Single changes to a minibinder against a Stutzerimonas stutzeri ATPase

The target was an ATPase from Stutzerimonas stutzeri, possibly a single domain of it: MKIERFEDLIDWTRDTHRELSRCLRRSALRHEEQRAQWLLAYLADHEKALTSTIERVERHADPKALHTWVYDYVARNPVIRSQPCAMPYATMSVEEISRELFTIHNQVMDLYRSLARRAEIDGARELASDLLALESHETMRLAVQFNRVNEV

The starting binder had this sequence: MSLKEIKKELLEKLKELLKKYEKEFSIYPVVFDNNGEVKLNVAVEEKESGEGMLAQGNSVDSMVDAFREMLEKNEMGSSYFVN

A model of the two together, with the target as the first chain:
């Protein structure tokens, strides 16, 4: 997939979370450890809800923001080129699963933080800030859940 | 310094910072090693409102500084990346 405009990046973000949700769900069904099963199922639901929210944000976004050129930034960001389901979640520990999820979310947040900082059009800056806030909220929920899983 | 010790130091310093405010907070640290590099993701949530702050970084001191800045600027709902 070629990412040239902001809408392409949002599409990639949505698809990344959707694909991640699907593989986390499959892995939850196959994992042998109960704590990891709960975490993977929770994460799958979370990524699915995030997918739906991103779809809604894109559907209502300002067309000028969506058509903003982002190619030069995307070409330098390694998270855009990674495969979200390359990890063997079904055999990973709770700690390994959490590390990977935070790594992915941190990279997506860094992407939108940089776009919010660099965008010249007010609408694009606002959209990038909204997506950063959305991803940040989900990452806070992950931090809460990871701490609760470790308490059991 | 172990990850457990880093987490303990982080919690101690954040609790000290948060004492200055007339609000109740929950602290949710996630500390891990990524290829020999320590990574911290820390959420701080105000219990009554449910509003939170997130910081990402590589050291305890930079994390504490990020939360201090967010609190001084009254930026609940914000996220910071620091080194």
């Amino acid at each position: 997939m070629k990412i040239e405009r902001f809408e392409d990046l949002i599409d990639w973000t949505r698809d990344t979370h959707r694909e991640l949700s699907r593989c986390l769900r499959r892995s939850a069904l196959r994992h042998e450890e109960q704590r990891a099963q709960w975490l993977l199922a929770y994460l799958a639901d979370h990524e699915k809800a995030l997918t739906s929210t991103i779809e809604r944000v894109e559907r209502h976004a300002d067309p000028k923001a969506l058509h903003t050129w982002v190619y030069d930034y995307v070409a330098r960001n390694p998270v855009i080129r990674s495969q979200p389901c390359a990890m063997p979640y079904a055999t990973m520990s709770v700690e390994e699963i959490s590390r990977e999820l935070f790594t992915i979310h941190n990279q997506v947040m860094d992407l939108y933080r940089s776009l919010a900082r660099r965008a010249e059009i007010d609408g694009a800056r606002e959209l990038a800030s909204d997506l950063l806030a959305l991803e940040s909220h989900e990452t806070m929920r992950l931090a809460v859940q990871f701490n609760r899983v470790n308490e059991v | 310094m172990s990850l457990k010790e880093i987490k303990k130091e982080l919690l101690e310093k954040l609790k000290e910072l948060l004492k200055k405010y007339e609000k109740e907070f929950s602290i949710y640290p996630v500390v891990f090693d990524n290829n020999g590099e320590v990574k911290l993701n820390v959420a701080v949530e105000e219990k009554e409102s449910g509003e939170g702050m997130l910081a990402q970084g590589n050291s305890v001191d930079s994390m504490v500084d990020a939360f201090r800045e967010m609190l001084e600027k009254n930026e609940m709902g914000s996220s910071y990346f620091v080194n």

Nothing here was measured; every structure and every effect on binding is a computed prediction.

The model suggested that p.Asn41Tyr left affinity for the target far lower than before. The binder's Asn41, on its second strand, had rested against target Phe102 and formed a hydrogen bond with target Asn106. With tyrosine there, no reliable complex emerged. A small amide can do both jobs in little space, whereas the large ring probably did not fit. The starting binder remained the parent sequence.

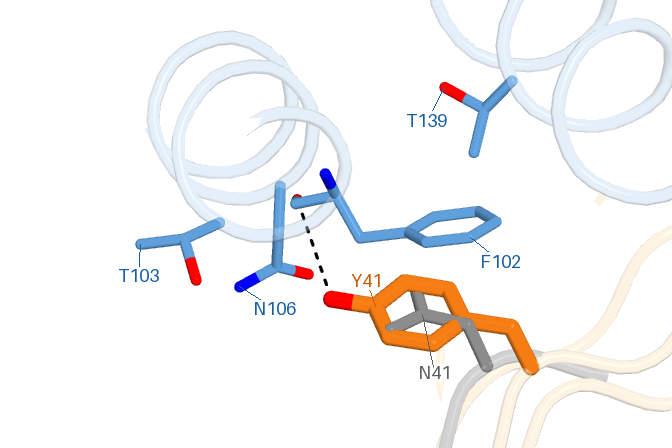
The p.Asn41Tyr change near target Phe102, Thr103, Asn106 and Thr139, with the old side chain in gray, the new one in orange and target residues in blue. Throughout, dashed lines are the polar contacts of just the one model drawn; the text counts only contacts that most of the models share.

Variant p.Val30Pro was predicted to bind much more loosely than the parent sequence. Val30, on the binder's first strand, had sat against a hydrophobic patch formed by target Phe102, Ala143 and Phe146. The proline variant could not be placed on the target with any certainty. Proline lacks a backbone NH and restricts the chain, so it may have distorted the strand as well as removing valine's branched surface. The change was dropped.

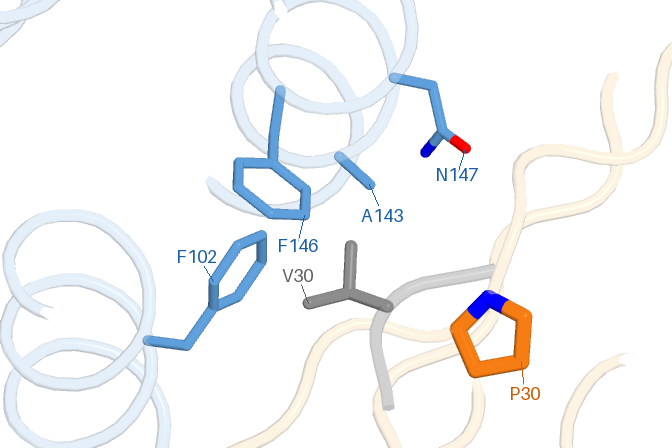
The p.Val30Pro variant laid onto the earlier design's pose, with target Phe102, Ala143, Phe146 and Asn147.

For p.Phe32Tyr, computed binding deteriorated relative to the parent sequence. The binder's Phe32, also on the first strand, lay against target Arg99 and Phe102. Tyrosine kept both contacts and added a hydrogen bond to target Asn106, so the contacts alone did not explain the loss. One possibility is that the bond failed to repay the cost of taking the hydroxyl out of water. Phe32 was retained.

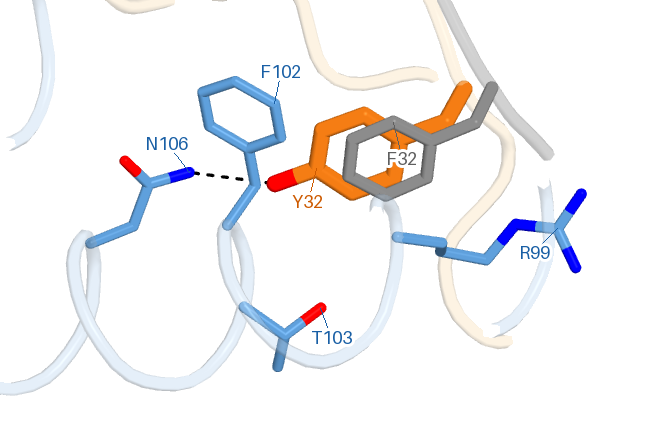
The p.Phe32Tyr change with target Arg99, Phe102, Thr103 and Asn106.

Introducing p.Ala43Ser gave far looser predicted binding. The methyl group of Ala43, on the binder's second strand, had touched target Met140, and the serine variant yielded no dependable binding mode. Serine is only slightly larger, which suggested that polarity was the trouble: a methionine side chain offers a hydroxyl little in return for the water it gives up. Alanine stayed.

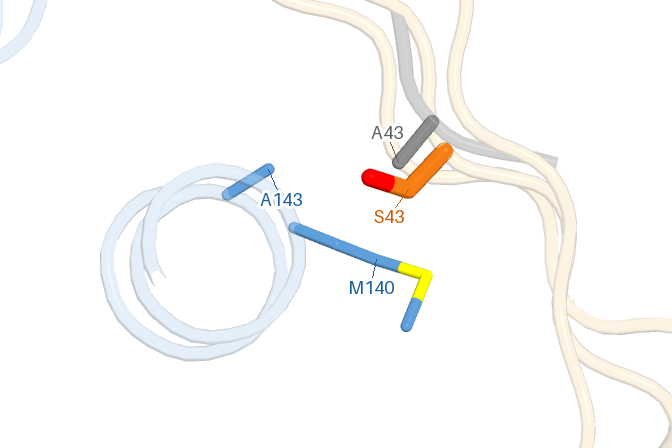
The p.Ala43Ser change with target Met140 and Ala143.

Carrying p.Pro29Leu, the binder was expected to be much weaker than the parent sequence. Pro29, on the binder's first strand, had made a hydrogen bond to target Asn147 through its backbone. Leucine could in principle supply the same carbonyl, yet the model found no convincing arrangement of the two proteins. The proline ring may have been holding the backbone in the shape this bond required. The variant was set aside.

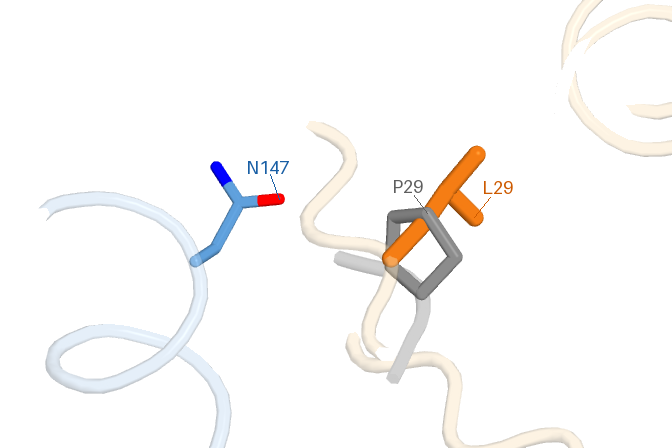
The p.Pro29Leu change beside target Asn147.

The p.Asn58Ser variant was modelled as engaging the target about as strongly as the parent sequence did. Position 58 lies in a binder loop, and neither residue kept up a contact with the target. Exchanging one small polar side chain for another away from the interface would be expected to matter little. The change was not carried forward.

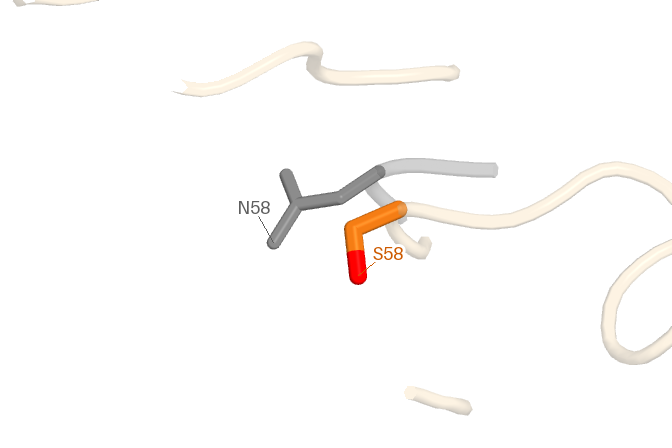
The p.Asn58Ser change, with no target residue close enough to be drawn.

According to the model, p.Pro29Ser lowered affinity for the target. The binder's Ser29 preserved the backbone hydrogen bond to target Asn147, but the binder settled in a different pose. Serine cost less than leucine had, though neither matched proline. Both results fitted the idea that the ring's rigidity helped position this strand, and that keeping the bond was not enough. Pro29 was kept.

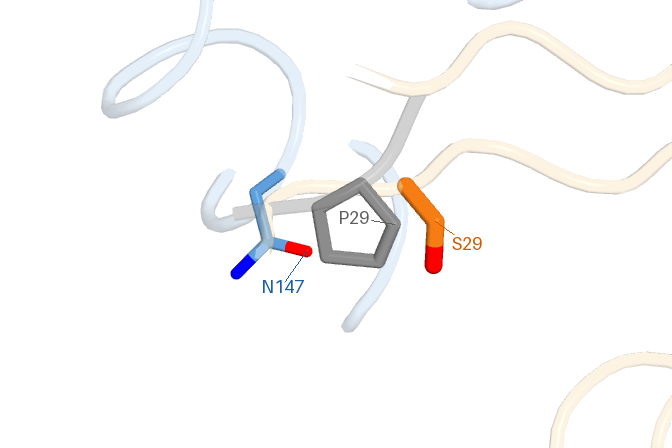
The p.Pro29Ser change beside target Asn147.

Variant p.Tyr28Leu came out as a far looser binder than the parent sequence in the prediction. Tyr28, on the binder's first strand, had covered target Ala143, Val144 and Asn147. With leucine, the placement of the binder became uncertain. Leucine is hydrophobic but shorter and not flat, and it probably could not span this stretch of helix as the aromatic ring had. It was not adopted.

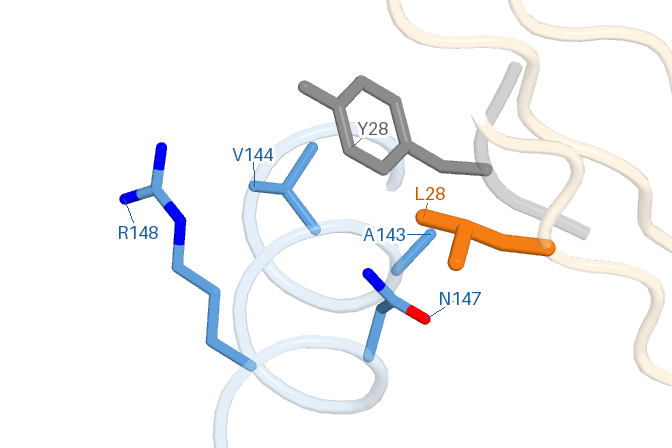
The p.Tyr28Leu change with target Ala143, Val144, Asn147 and Arg148.

With p.Gly52Ala, predicted binding fell sharply relative to the parent sequence. Gly52, on the binder's third strand, had only grazed target Met140, and the alanine variant gave no trustworthy complex. So faint a contact did not account for so large an effect. The added methyl may have crowded the methionine, or the strand may have needed the backbone freedom of glycine. The parent sequence was unchanged.

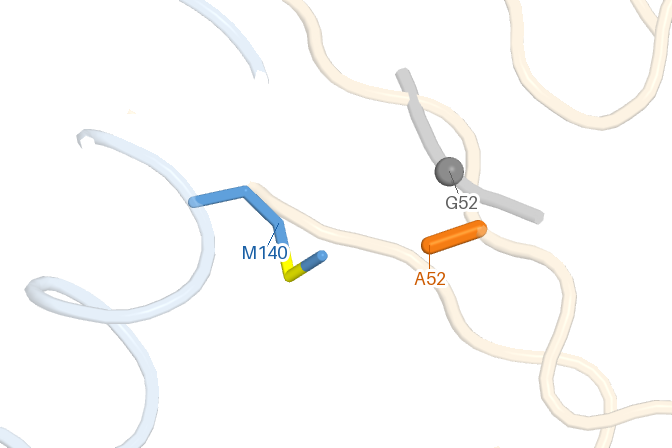
The p.Gly52Ala change beside target Met140.

When p.Val30Ile was introduced, the model showed tighter binding. The binder's Ile30 kept valine's contacts with target Phe102 and Ala143 but no longer lay against Phe146, so the gain did not come from reaching more residues. Isoleucine shares the branching next to the backbone that suits valine to a strand, and its extra carbon may have filled the hydrophobic patch more snugly. This variant became the parent sequence.

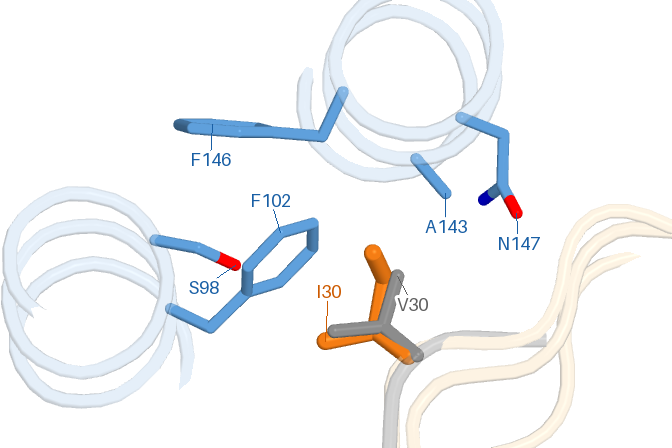
The p.Val30Ile change with target Ser98, Phe102, Ala143, Phe146 and Asn147.

A binder carrying p.Ile30Met was predicted to be far weaker than the parent sequence. Where the binder's Ile30 had fitted against target Phe102 and Ala143, methionine left the model without a settled complex. It is similar in volume and also hydrophobic, but longer, unbranched and flexible. Taken with the proline result, this suggested that the site favored a compact, branched residue suited to a strand. Ile30 stayed.

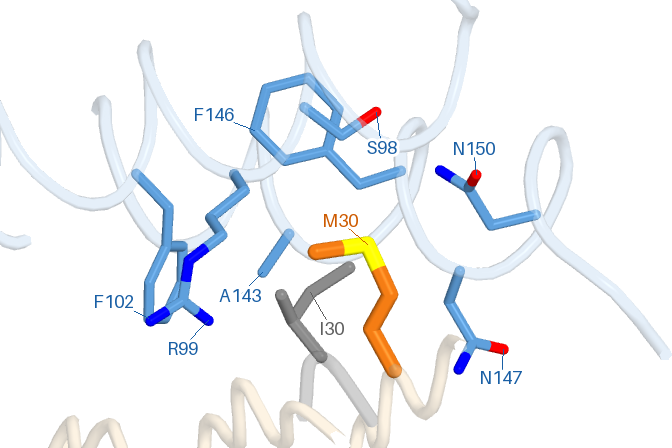
The p.Ile30Met change with target Ser98, Arg99, Phe102, Ala143, Phe146, Asn147 and Asn150.

In the model, the p.Ser26Thr variant engaged the target much less strongly than the parent sequence did. Ser26, on the binder's first strand, had no lasting contact with the target, yet threonine there produced no credible binding mode. The contacts offered no explanation, although an effect on the binder's own structure was possible. The change was discarded.

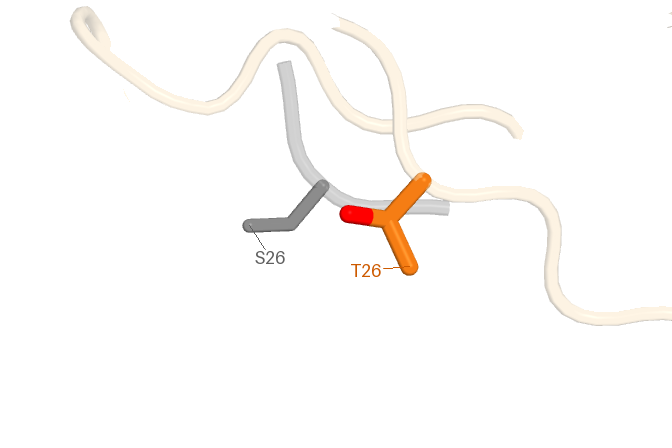
The p.Ser26Thr change, with no target residue near enough to be shown.

The model indicated that p.Gln56Lys left affinity far below its previous level. Gln56, on the binder's third strand, had formed a hydrogen bond with target Arg113 in the starting design, but in the current parent sequence it only brushed target Asn106, Met109, Asp110 and Arg113. The lysine variant could not be docked reliably. Lysine might have paired with Asp110, but its positive charge would also have sat near Arg113, and repulsion may have prevailed. Glutamine was retained.

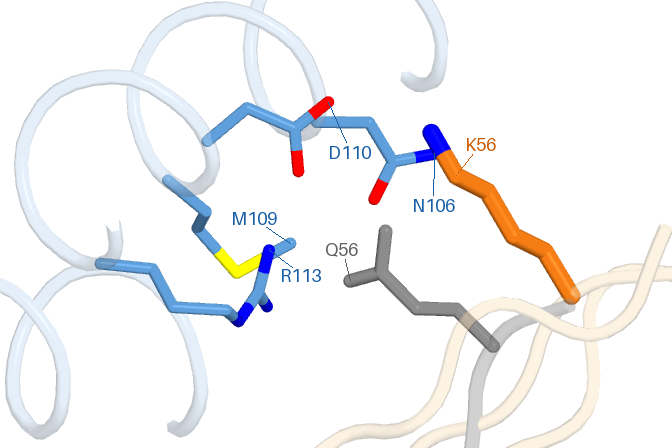
The p.Gln56Lys change with target Asn106, Met109, Asp110 and Arg113.

Variant p.Phe81Tyr was predicted to be roughly on par with the parent sequence. Phe81, on the binder's fourth strand, had leaned on target Met109, Arg113 and Leu132, while tyrosine kept only the contact with Arg113. The hydroxyl may have drawn the ring away from the nonpolar residues, but the lost contacts carried no evident cost. With nothing gained, Phe81 stayed.

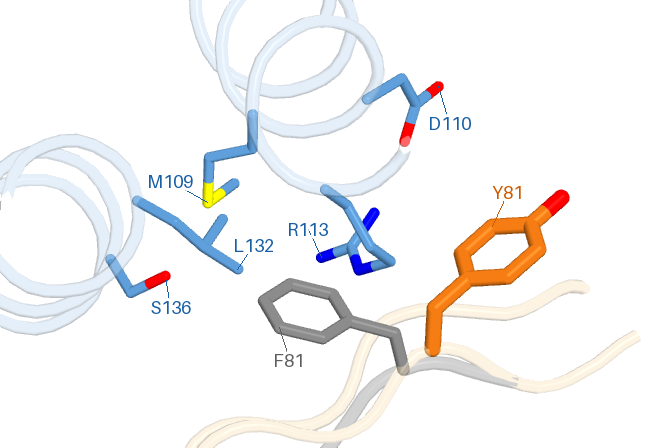
The p.Phe81Tyr change with target Met109, Asp110, Arg113, Leu132 and Ser136.

For p.Phe32Leu, modelled binding deteriorated greatly relative to the parent sequence. The contacts of the binder's Phe32 with target Arg99 and Phe102 gave way to an uncertain complex. A flat aromatic ring can lie along an arginine and against another ring in a way leucine cannot. Since tyrosine had done less harm, the ring appeared to matter most, preferably without a hydroxyl. The variant was not pursued.

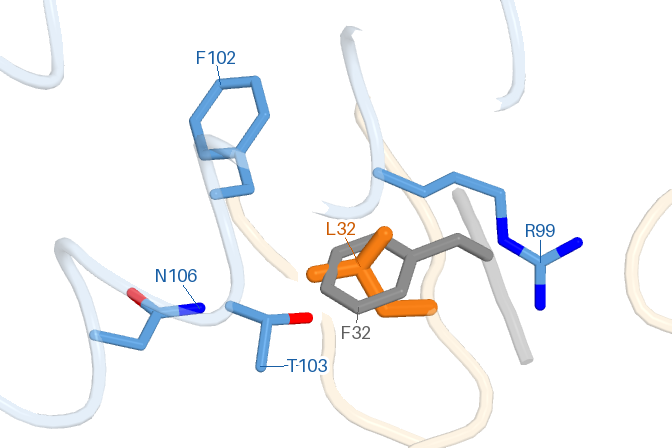
The p.Phe32Leu change with target Arg99, Phe102, Thr103 and Asn106.

Introducing p.Gln56Tyr led to tighter computed binding. In place of the glancing contacts of glutamine, the binder's Tyr56 lay against target Asn106, Met109 and Asp110, and formed hydrogen bonds to both the backbone and the side chain of Asp110. The ring probably supplied a broad surface for the methionine, while the hydroxyl reached the aspartate without bringing a positive charge near target Arg113, as lysine would have. This variant, which also carried Ile30, became the parent sequence.

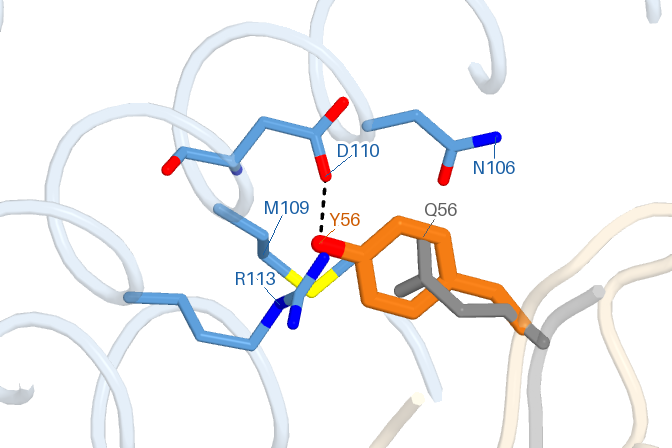
The p.Gln56Tyr change with target Asn106, Met109, Asp110 and Arg113.

Carrying p.Leu54Phe, the binder was predicted to be stronger than the parent sequence. At this position on the binder's third strand, leucine and phenylalanine both contacted target Met109, Ser136, Thr139 and Met140. The larger ring probably filled the space between the methionines more completely. The binder's nearby Tyr56 stopped packing against target Asp110, although its hydrogen bonds to that residue survived. Phe54 joined Ile30 and Tyr56 in the parent sequence.

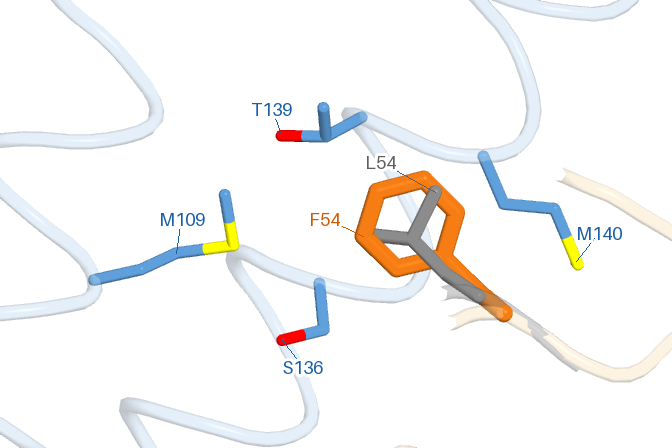
The p.Leu54Phe change with target Met109, Ser136, Thr139 and Met140.

The p.Asn41His variant was computed to engage the target far less strongly than the parent sequence did. The binder's His41 kept the contact with target Phe102 and the hydrogen bond to target Asn106, and also pressed against Asn106. Nothing in those contacts explained the drop. Given the tyrosine result, a reasonable inference was that this position had little room for a ring, even one able to make the hydrogen bond. Asn41 stayed.

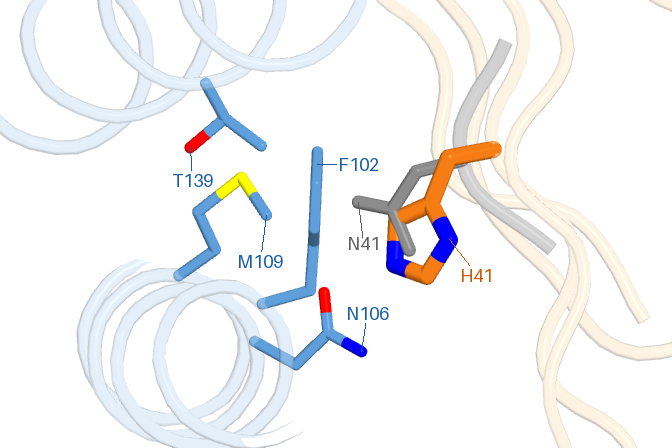
The p.Asn41His change with target Phe102, Asn106, Met109 and Thr139.

The model suggested that p.Phe54Tyr left affinity lower than before. The binder's Tyr54 touched target Met109, Ser136, Thr139 and Met140, just as phenylalanine had, and gained no hydrogen bond to the target. Its hydroxyl may have been partly buried without a partner, a cost that neither leucine nor phenylalanine would pay. Phe54 was retained.

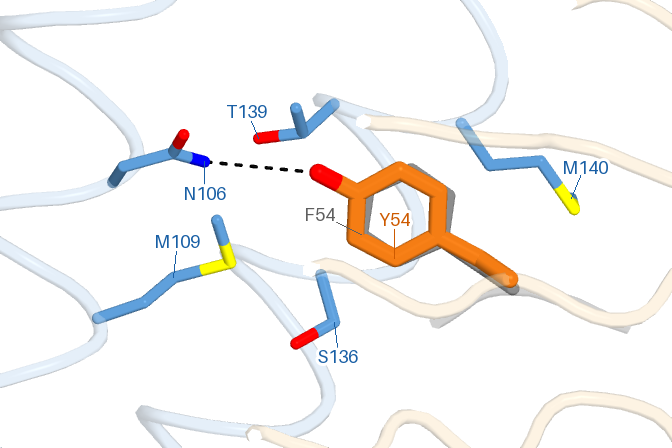
The p.Phe54Tyr change with target Asn106, Met109, Ser136, Thr139 and Met140.

The best design overall was p.Val30Ile/p.Leu54Phe/p.Gln56Tyr, which had a confidently modelled interface and was predicted to bind far better than the starting binder. Its sequence was: MSLKEIKKELLEKLKELLKKYEKEFSIYPIVFDNNGEVKLNVAVEEKESGEGMFAYGNSVDSMVDAFREMLEKNEMGSSYFVN

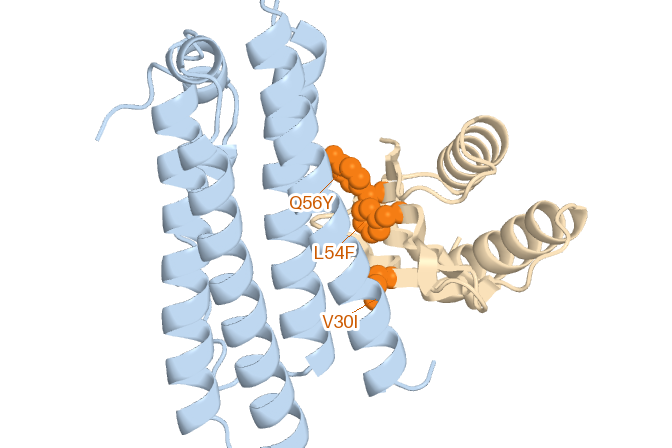
The whole final complex, with the target in pale blue, the binder in pale orange and the side chains that differ from the start as orange spheres.

For this target, the predictions favored a binder that laid strands across the helical face bearing Phe102, Met109, Met140 and Ala143. On the binder's first strand, they favored Tyr28 over target Val144 and Asn147, a rigid Pro29 with its backbone bonded to target Asn147, a branched Ile30 against target Phe102 and Ala143, and an unsubstituted aromatic ring at 32 against target Arg99 and Phe102. On the second strand they favored small residues, with Asn41 bonded to target Asn106 and Ala43 against target Met140. On the third, they favored Gly52, a nonpolar Phe54 between target Met109 and Met140, and Tyr56 with its hydrogen bonds to target Asp110. The binder's Phe81, which ended up against target Leu132 and Ser136, tolerated tyrosine, and loop position 58 tolerated serine.

The predictions argued against leucine in place of the binder's rings at 28 and 32, replacing Pro29, proline or methionine at 30, rings at 41, lysine at 56, and even an added methyl at 26 or 52. Added hydroxyls were disfavored at 32, 43 and 54, and a new hydrogen bond did not by itself ensure better predicted binding. The computed gains came from somewhat larger side chains at 30, 54 and 56 whose shape and polarity appeared to match the target surface beneath them.